The nanobody covers one face of a helix and the neighbouring loops in a phage tail assembly chaperone-like domain-containing protein from Sporomusaceae. The surface mixes small hydrophobic side chains, tryptophans and acidic groups. Nothing here has been measured: every structure and outcome is a prediction.

Target sequence: MNRHYAKFNENGERETSITFNIHFSNEEELQPYLKKGFIPVTDEEQALYATNQYLRGTDGKPVQKPPYVPTAEEKMAAIRTERDWLLDASDKYMMIDYPVTDEQRETWRIYRQALRDMPANCDPDNPTWPVAPQ

Starting nanobody: QVQLQESGGGLVQPGGSLRLSCTASESVSSIRIAGWYRQISGKERELVARINYDGTLTDYSDSVKGRFTITRDNTKNTVYLQMNSLKRGDTAVYYCNAVVSIESYRILIWGQGTQVTVSS

Predicted starting complex, target first:
């Protein structure tokens, strides 16, 4: 009888764990869990799985999960959030009494228009950001 | 592995101070824009403070102006919230939210939250 047992899904992700003297205290109490597919894990393995950064590999050993890859929607949300910040940061250059020349103000207007337009035309995996005027 | 880790929450008396930190994991090249949000029990999450990538623009909710200060240290990939003159109404879970850069793309992520409790 081991201290920790865990159940894994078909992708090797830990669904849940049980621990001696928390979920079971003897072999009889353990048996229903074993029938549900719980398997023994060492203390070291349980510590790794508890981080949610490890999968159970095909050899039965913990392997680090692949890095999270965001969806296109998540990437676009980040792009729009940063674009909105850049618009906010440049609002002052549109003020009629801000101390910039008419030529400078026009370059900021063009930059801001490029910011407004970029989300519709960008590759979420490789966005091209407009370059701010000096 | 891409994550924001908040720290510095806790129990404090009214009038006291706390400093929250939000550090991006090592896989993050940089924090671009960031903010602190809070959720008071029974209410929706609300903006507390936000900061742009070079710290030249900050913004605060009216309820915290003059008491809270957002700053950043880009060499540590960390954003801070200094909370002074704390009131019972500041009791909430505080969340860090940021757009972070990873190689060629950026992603918006949330921290797990840190509890701030103002009580005598």
């Amino acid at each position: 009888m081991n201290r920790h047992y865990a159940k894994f899904n078909e992708n090797g992700e830990r669904e849940t764990s049980i621990t001696f003297n928390i979920h079971f205290s003897n072999e009889e109490e353990l048996q229903p869990y074993l029938k549900k597919g719980f398997i023994p894990v060492t203390d070291e393995e349980q510590a790794l799985y508890a981080t949610n950064q490890y999968l159970r590999g095909t050899d039965g050993k913990p392997v680090q999960k692949p890095p999270y890859v965001p969806t296109a929607e998540e990437k676009m949300a980040a792009i729009r959030t940063e674009r909105d910040w850049l618009l906010d940061a440049s609002d002052k250059y549109m003020m009629i009494d801000y101390p910039v020349t008419d030529e400078q103000r026009e370059t900021w207007r063009i930059y801001r228009q490029a910011l407004r337009d970029m989300p519709a035309n960008c590759d979420p995996d490789n966005p091209t950001w407009p370059v701010a005027p000096q | 592995q891409v994550q924001l880790q908040e720290s510095g929450g806790g129990l404090v008396q009214p009038g006291g101070s706390l400093r929250l930190s939000c550090t991006a994991s090592e896989s993050v090249s940089s924090i671009r824009i960031a903010g602190w949000y809070r959720q008071i029990s029974g209410k929706e999450r609300e903006l507390v403070a936000r900061i742009n990538y070079d710290g030249t623009l900050t913004d605060y909710s009216d309820s915290v102006k003059g008491r809270f200060t957002i700053t950043r240290d880009n060499t540590k990939n960390t954003v801070y919230l200094q909370m002074n003159s704390l009131k019972r109404g500041d009791t909430a879970v505080y969340y860090c939210n940021a757009v972070v850069s990873i190689e060629s793309y950026r992603i918006l992520i949330w921290g797990q939250g840190t509890q701030v409790t103002v009580s005598s």

Numbering is sequential along each chain, with no antibody scheme. On the target, the helix presents Lys75, Ala77, Ala78, Ile79, Thr81, Glu82, Trp85, Asp88 and Ala89, flanked by Pro70 in one loop and Asp125, Asn126 and Trp129 in another. The binder's CDR1 and CDR2 lie around Trp85, while CDR3 reaches both loops. Each variant is compared with the reference, the best design so far.

## Position 107

Ile107 to Leu, in CDR3, is predicted to improve binding greatly. Both isomers touch target Pro70, but the neighbours gain contacts: Ser104 with target Asn126, Tyr105 with Asp125 and Arg106 with Ile79. Moving the branch away from the backbone may let the loop settle closer. This becomes the reference.

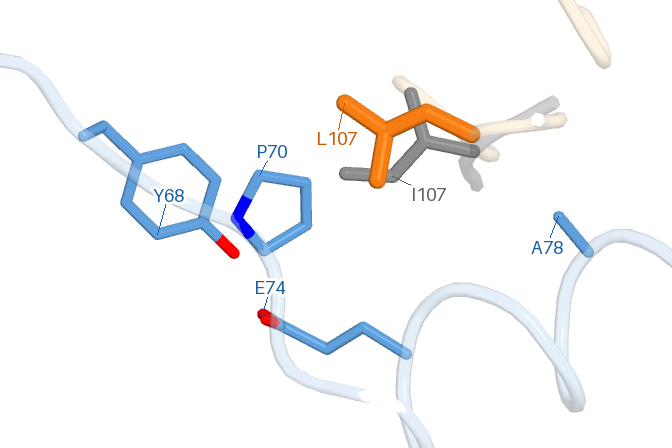
Ile107 to Leu near target Tyr68 and Pro70, with the old side chain gray, the new one orange and target residues blue. Here and below, any dashes link polar atoms that lie close in one sampled model; the text goes by what most predictions agree on, which may be fewer bonds.

## Positions 105 and 106

Tyr105 to Pro with Arg106 to Lys is far inferior by the score. Tyr105 spans target Pro70, Lys75 and Asp125, while Arg106 bridges to Glu82 beside Ile79 and Trp129. The variant cannot be placed reliably, so blame cannot be divided, though proline removes a broad ring and constrains the backbone.

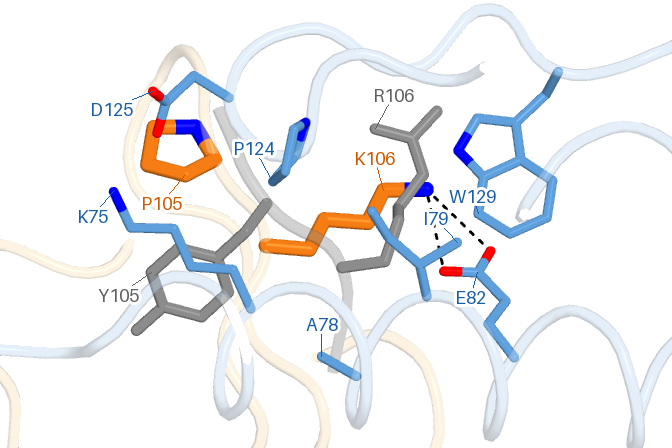
Tyr105 to Pro and Arg106 to Lys near target Lys75, Glu82 and Trp129.

## Positions 107 and 108

Leu107 to Val with Leu108 to Pro is predicted to impair binding severely. The leucines cover target Pro70 and Ala78 respectively, and without them no dependable complex emerges. Shorter reach or a distorted CDR3 could be responsible.

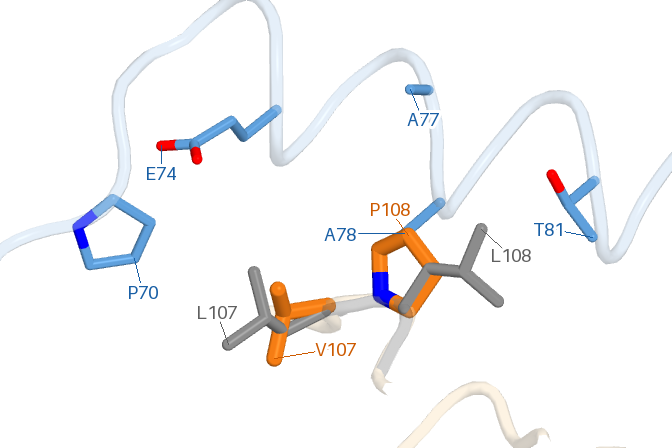
Leu107 to Val and Leu108 to Pro, laid onto the earlier pose, near target Pro70 and Ala78.

## Position 106

Arg106 to Trp is far inferior by the score. The indole touches target Glu82, Pro127 and Trp129, but the salt bridge and Ile79 contact disappear. Binder Val99, Ser104 and Tyr105 each lose a contact too. Aromatic bulk seems a poor substitute for a flexible cation here.

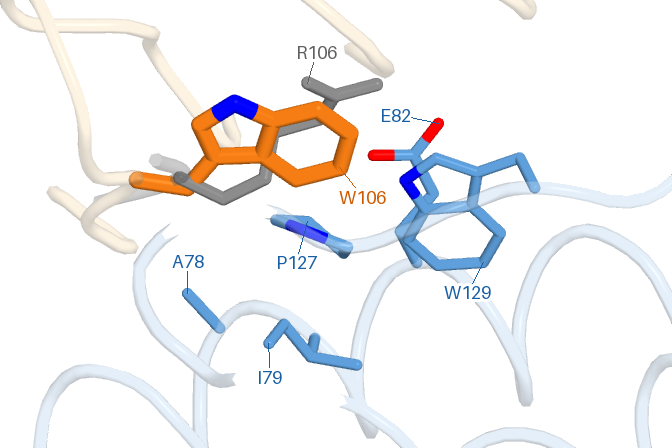
Arg106 to Trp near target Glu82, Pro127 and Trp129.

## Positions 50 and 107

Combining Arg50 to Thr with Leu107 to Phe is predicted to impair binding greatly. In the reference, CDR2's Arg50 lies against target Trp85 and pairs with Asp88, while Leu107 meets Pro70. The variant's placement is uncertain, and either replacement could be the cause.

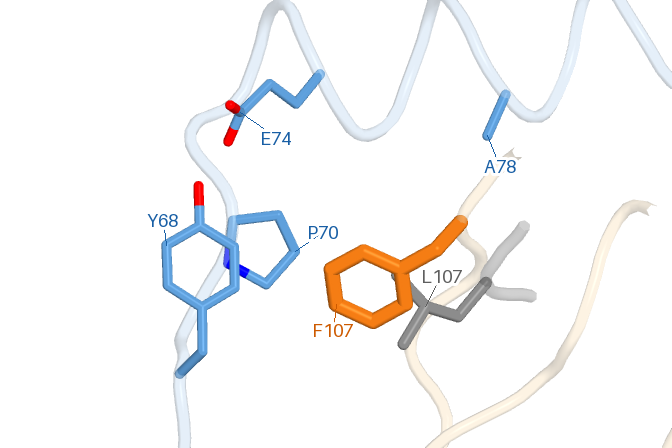
Leu107 to Phe near target Tyr68 and Pro70.

## Positions 33 and 35

Ile33 to Val with Gly35 to Ser, both in CDR1, is predicted to improve binding. Valine keeps target Trp85 but gives up Thr81 and Glu82, and serine adds a glancing contact with Trp85. Binder Val99 also leaves Glu82. These contacts do not explain the gain, but both replacements enter the reference.

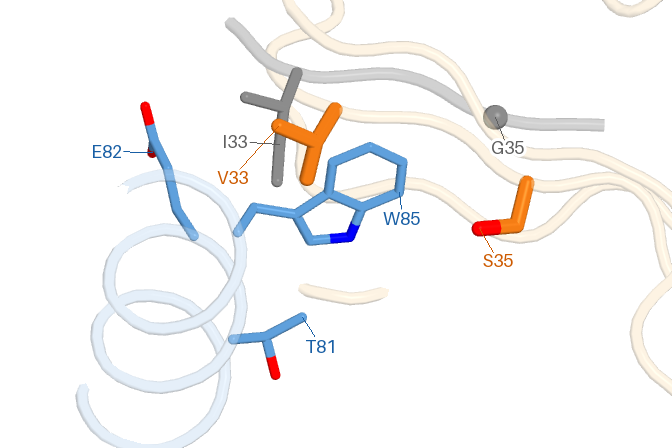
Ile33 to Val and Gly35 to Ser near target Thr81, Glu82 and Trp85.

## Positions 35 and 104

Ser35 to Gly with Ser104 to Arg is inferior by the score. Glycine loses the light touch on target Trp85, and binder Leu57 also leaves that ring. Arginine stays against target Asn126 but lacks serine's hydrogen bond to the Asp125 backbone. Either loss may matter.

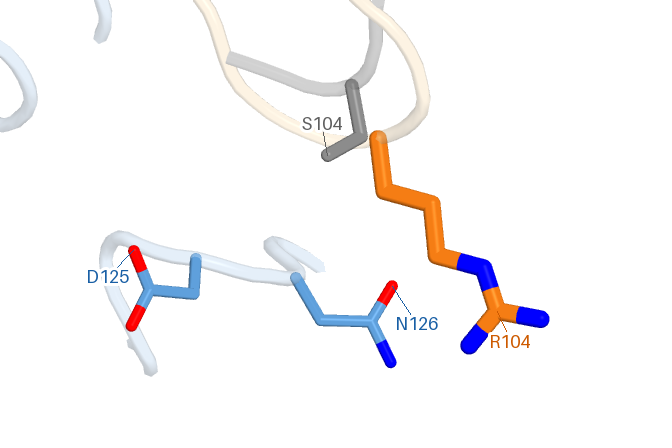
Ser104 to Arg near target Asp125 and Asn126.

## Positions 32 and 104

Arg32 to Tyr with Ser104 to Ala is predicted to impair binding substantially. Tyrosine only grazes target Glu82, where arginine forms a salt bridge, and alanine holds neither Asp125 nor Asn126. Binder Tyr105 and Arg106 also shed contacts, though Val99 regains Glu82. Two polar anchors go at once, which probably explains the cost.

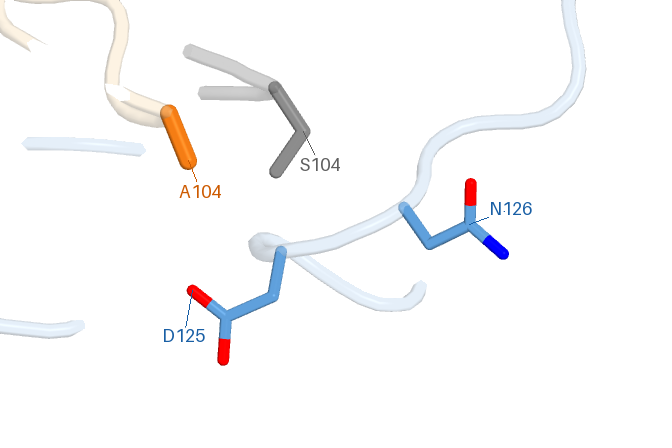
Ser104 to Ala near target Asp125 and Asn126.

## Positions 50 and 107 again

Arg50 to Thr with Leu107 to Met is far inferior by the score. Methionine keeps target Pro70, but threonine loses the Asp88 bridge and hardly reaches Trp85. The binder shifts, bringing Leu57 against target Ser90 and Trp108 and breaking Arg32's bridge to Glu82. Arg50 may help hold the orientation.

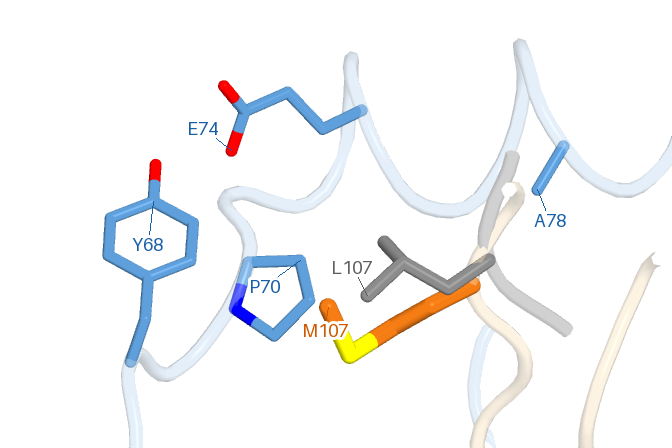
Leu107 to Met near target Tyr68 and Pro70.

## Positions 50 and 57

Arg50 to Tyr with Leu57 to Ile, both in CDR2, is predicted to impair binding greatly. Tyrosine covers target Trp85 but cannot form a salt bridge with Asp88. Isoleucine keeps Ala89 while losing Trp85 and Asp88, and binder Asn52 leaves Trp85. Both charge pairing and packing appear to suffer.

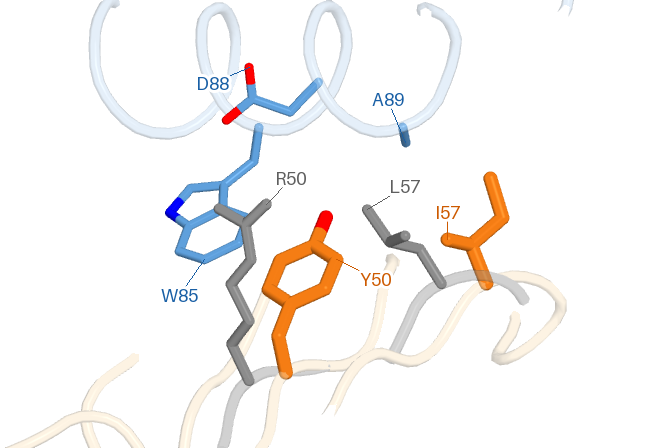
Arg50 to Tyr and Leu57 to Ile near target Trp85, Asp88 and Ala89.

## Positions 35 and 105

Ser35 to Arg with Tyr105 to Phe is inferior by the score. Arginine swaps a faint contact with target Trp85 for one with Thr81, while phenylalanine retains Pro70, Lys75 and Asp125. The contacts leave the cause unclear.

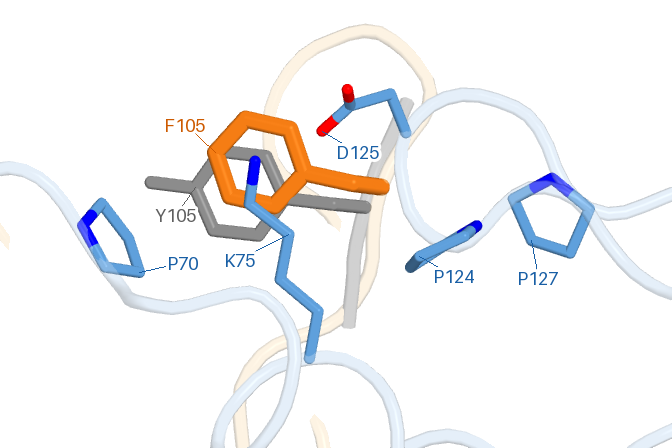
Tyr105 to Phe near target Pro70, Lys75 and Asp125.

## Positions 32 and 35

A large loss in predicted binding follows Arg32 to His with Ser35 to Val. Histidine, shorter and mostly neutral, merely brushes target Glu82, while valine skims Trp85 as serine does. Binder Leu108 gains target Thr81, but Arg106 loses Ala78 and Ile79. The missing Glu82 bridge at position 32 is the likelier cause.

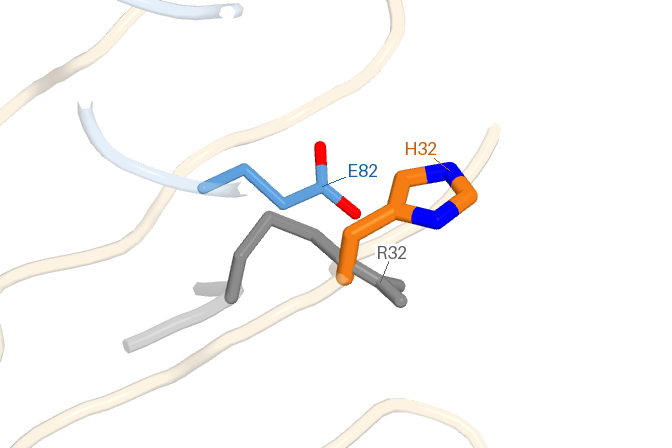
Arg32 to His near target Glu82.

## Positions 104 and 108

Ser104 to Arg with Leu108 to Ile is superior by the score. Arginine trades the bond to target Asp125's backbone for a hydrogen bond to Asn126, which it lacks when paired with Gly35. Isoleucine covers target Ala77 as well as Ala78. Neither replacement can take sole credit, and both join the reference.

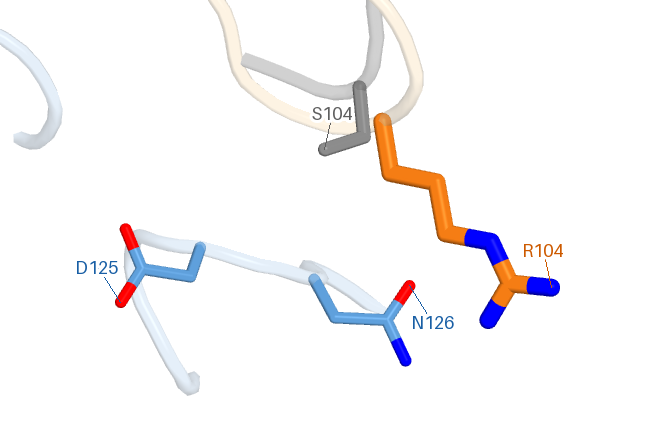
Ser104 to Arg near target Asp125 and Asn126.

## Positions 99 and 105

Val99 to Asn with Tyr105 to Phe is predicted to impair binding severely. Asparagine hydrogen-bonds to the backbone of target Ala78 but loses Thr81, and binder Ile108 leaves Ala77. Phenylalanine again keeps tyrosine's contacts. Burying an amide against this largely nonpolar patch may cost more than the bond returns.

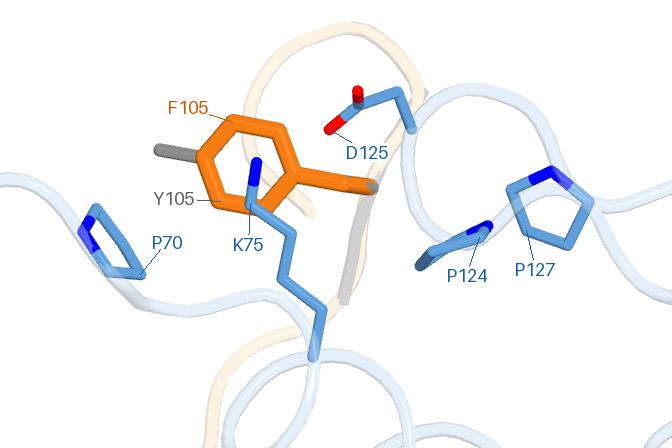
Tyr105 to Phe near target Pro70, Lys75 and Asp125.

## Position 32

Arg32 to Asn is far inferior by the score. The short, neutral amide scarcely reaches target Glu82, and the salt bridge is gone. Binder Leu57 loses target Trp85 and Asp88, and Arg104 loses its hydrogen bond. This single replacement suggests that Arg32 steadies the wider interface.

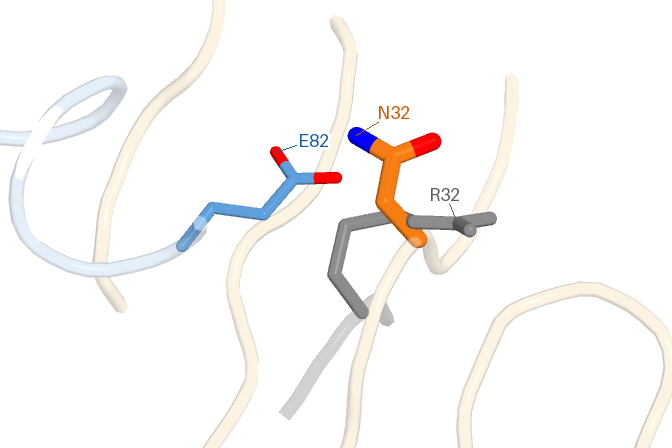
Arg32 to Asn near target Glu82.

## Position 29

Ser29 to Thr leaves predicted binding about the same. Neither side chain at this CDR1 position makes a lasting target contact, so the extra methyl probably has little to act on. The reference keeps serine.

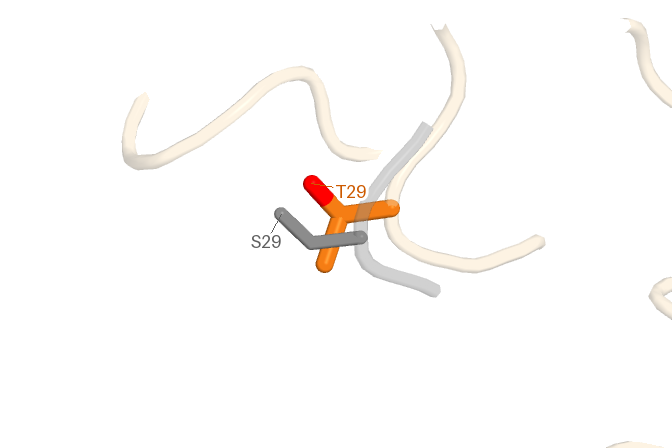
Ser29 to Thr, with no target residue close enough to be drawn.

## Position 35

Ser35 to Leu is predicted to impair binding greatly. Serine lightly touches target Trp85, whereas leucine meets Ala77 and Ala78 in a different binding pose. The larger side chain may not fit the original arrangement.

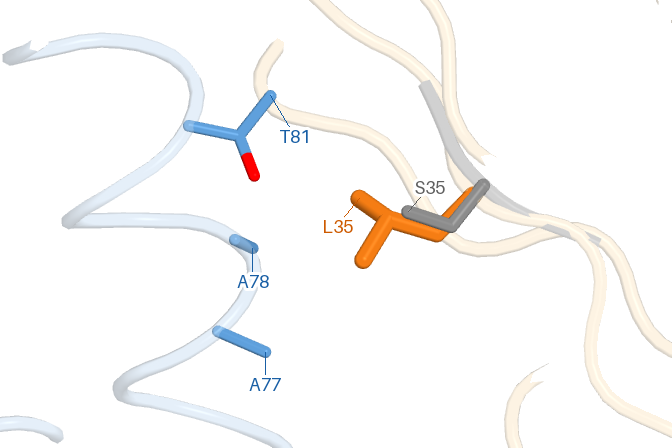
Ser35 to Leu near target Ala77, Ala78 and Thr81, with the old binder laid onto the new pose.

## What the target wants

The best design carries Ile33 to Val, Gly35 to Ser, Ser104 to Arg, Ile107 to Leu and Leu108 to Ile. It is far superior to the start by the score, and its interface is predicted with confidence.

Final nanobody: QVQLQESGGGLVQPGGSLRLSCTASESVSSIRVASWYRQISGKERELVARINYDGTLTDYSDSVKGRFTITRDNTKNTVYLQMNSLKRGDTAVYYCNAVVSIERYRLIIWGQGTQVTVSS

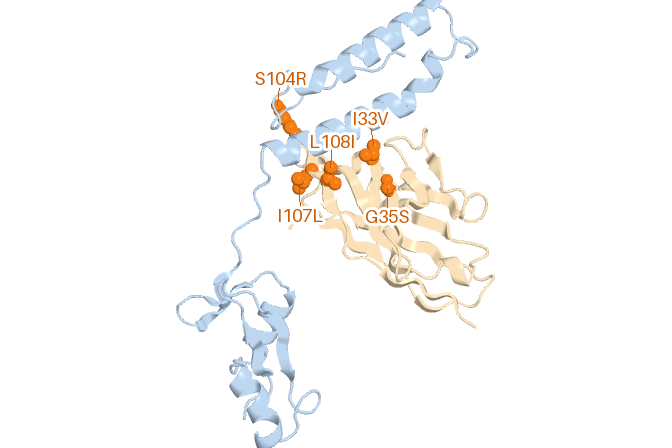
The final complex, with the target pale blue, the binder pale orange and side chains that differ from the start as orange spheres.

The predictions favor long, positive side chains facing the helix's acids: binder Arg32 and Arg106 at target Glu82, and Arg50 at Asp88. The evidence is cleanest for 32 and 106, since Arg50 is never replaced alone. Around target Trp85 they favor Val33, a small Ser35 and Leu57.

In CDR3, they favor aliphatic Val99 and Ile108 over target Ala78, and Leu107 against Tyr68 and Pro70. Tyr105 spans both target loops, and position 104 seems to suit a hydrogen-bonding side chain aimed at Asp125 or Asn126. Designs fare worse when they neutralize the three bridging arginines or enlarge position 35 and, on evidence from paired replacements only, when they put an amide at 99 or proline at 105 or 108.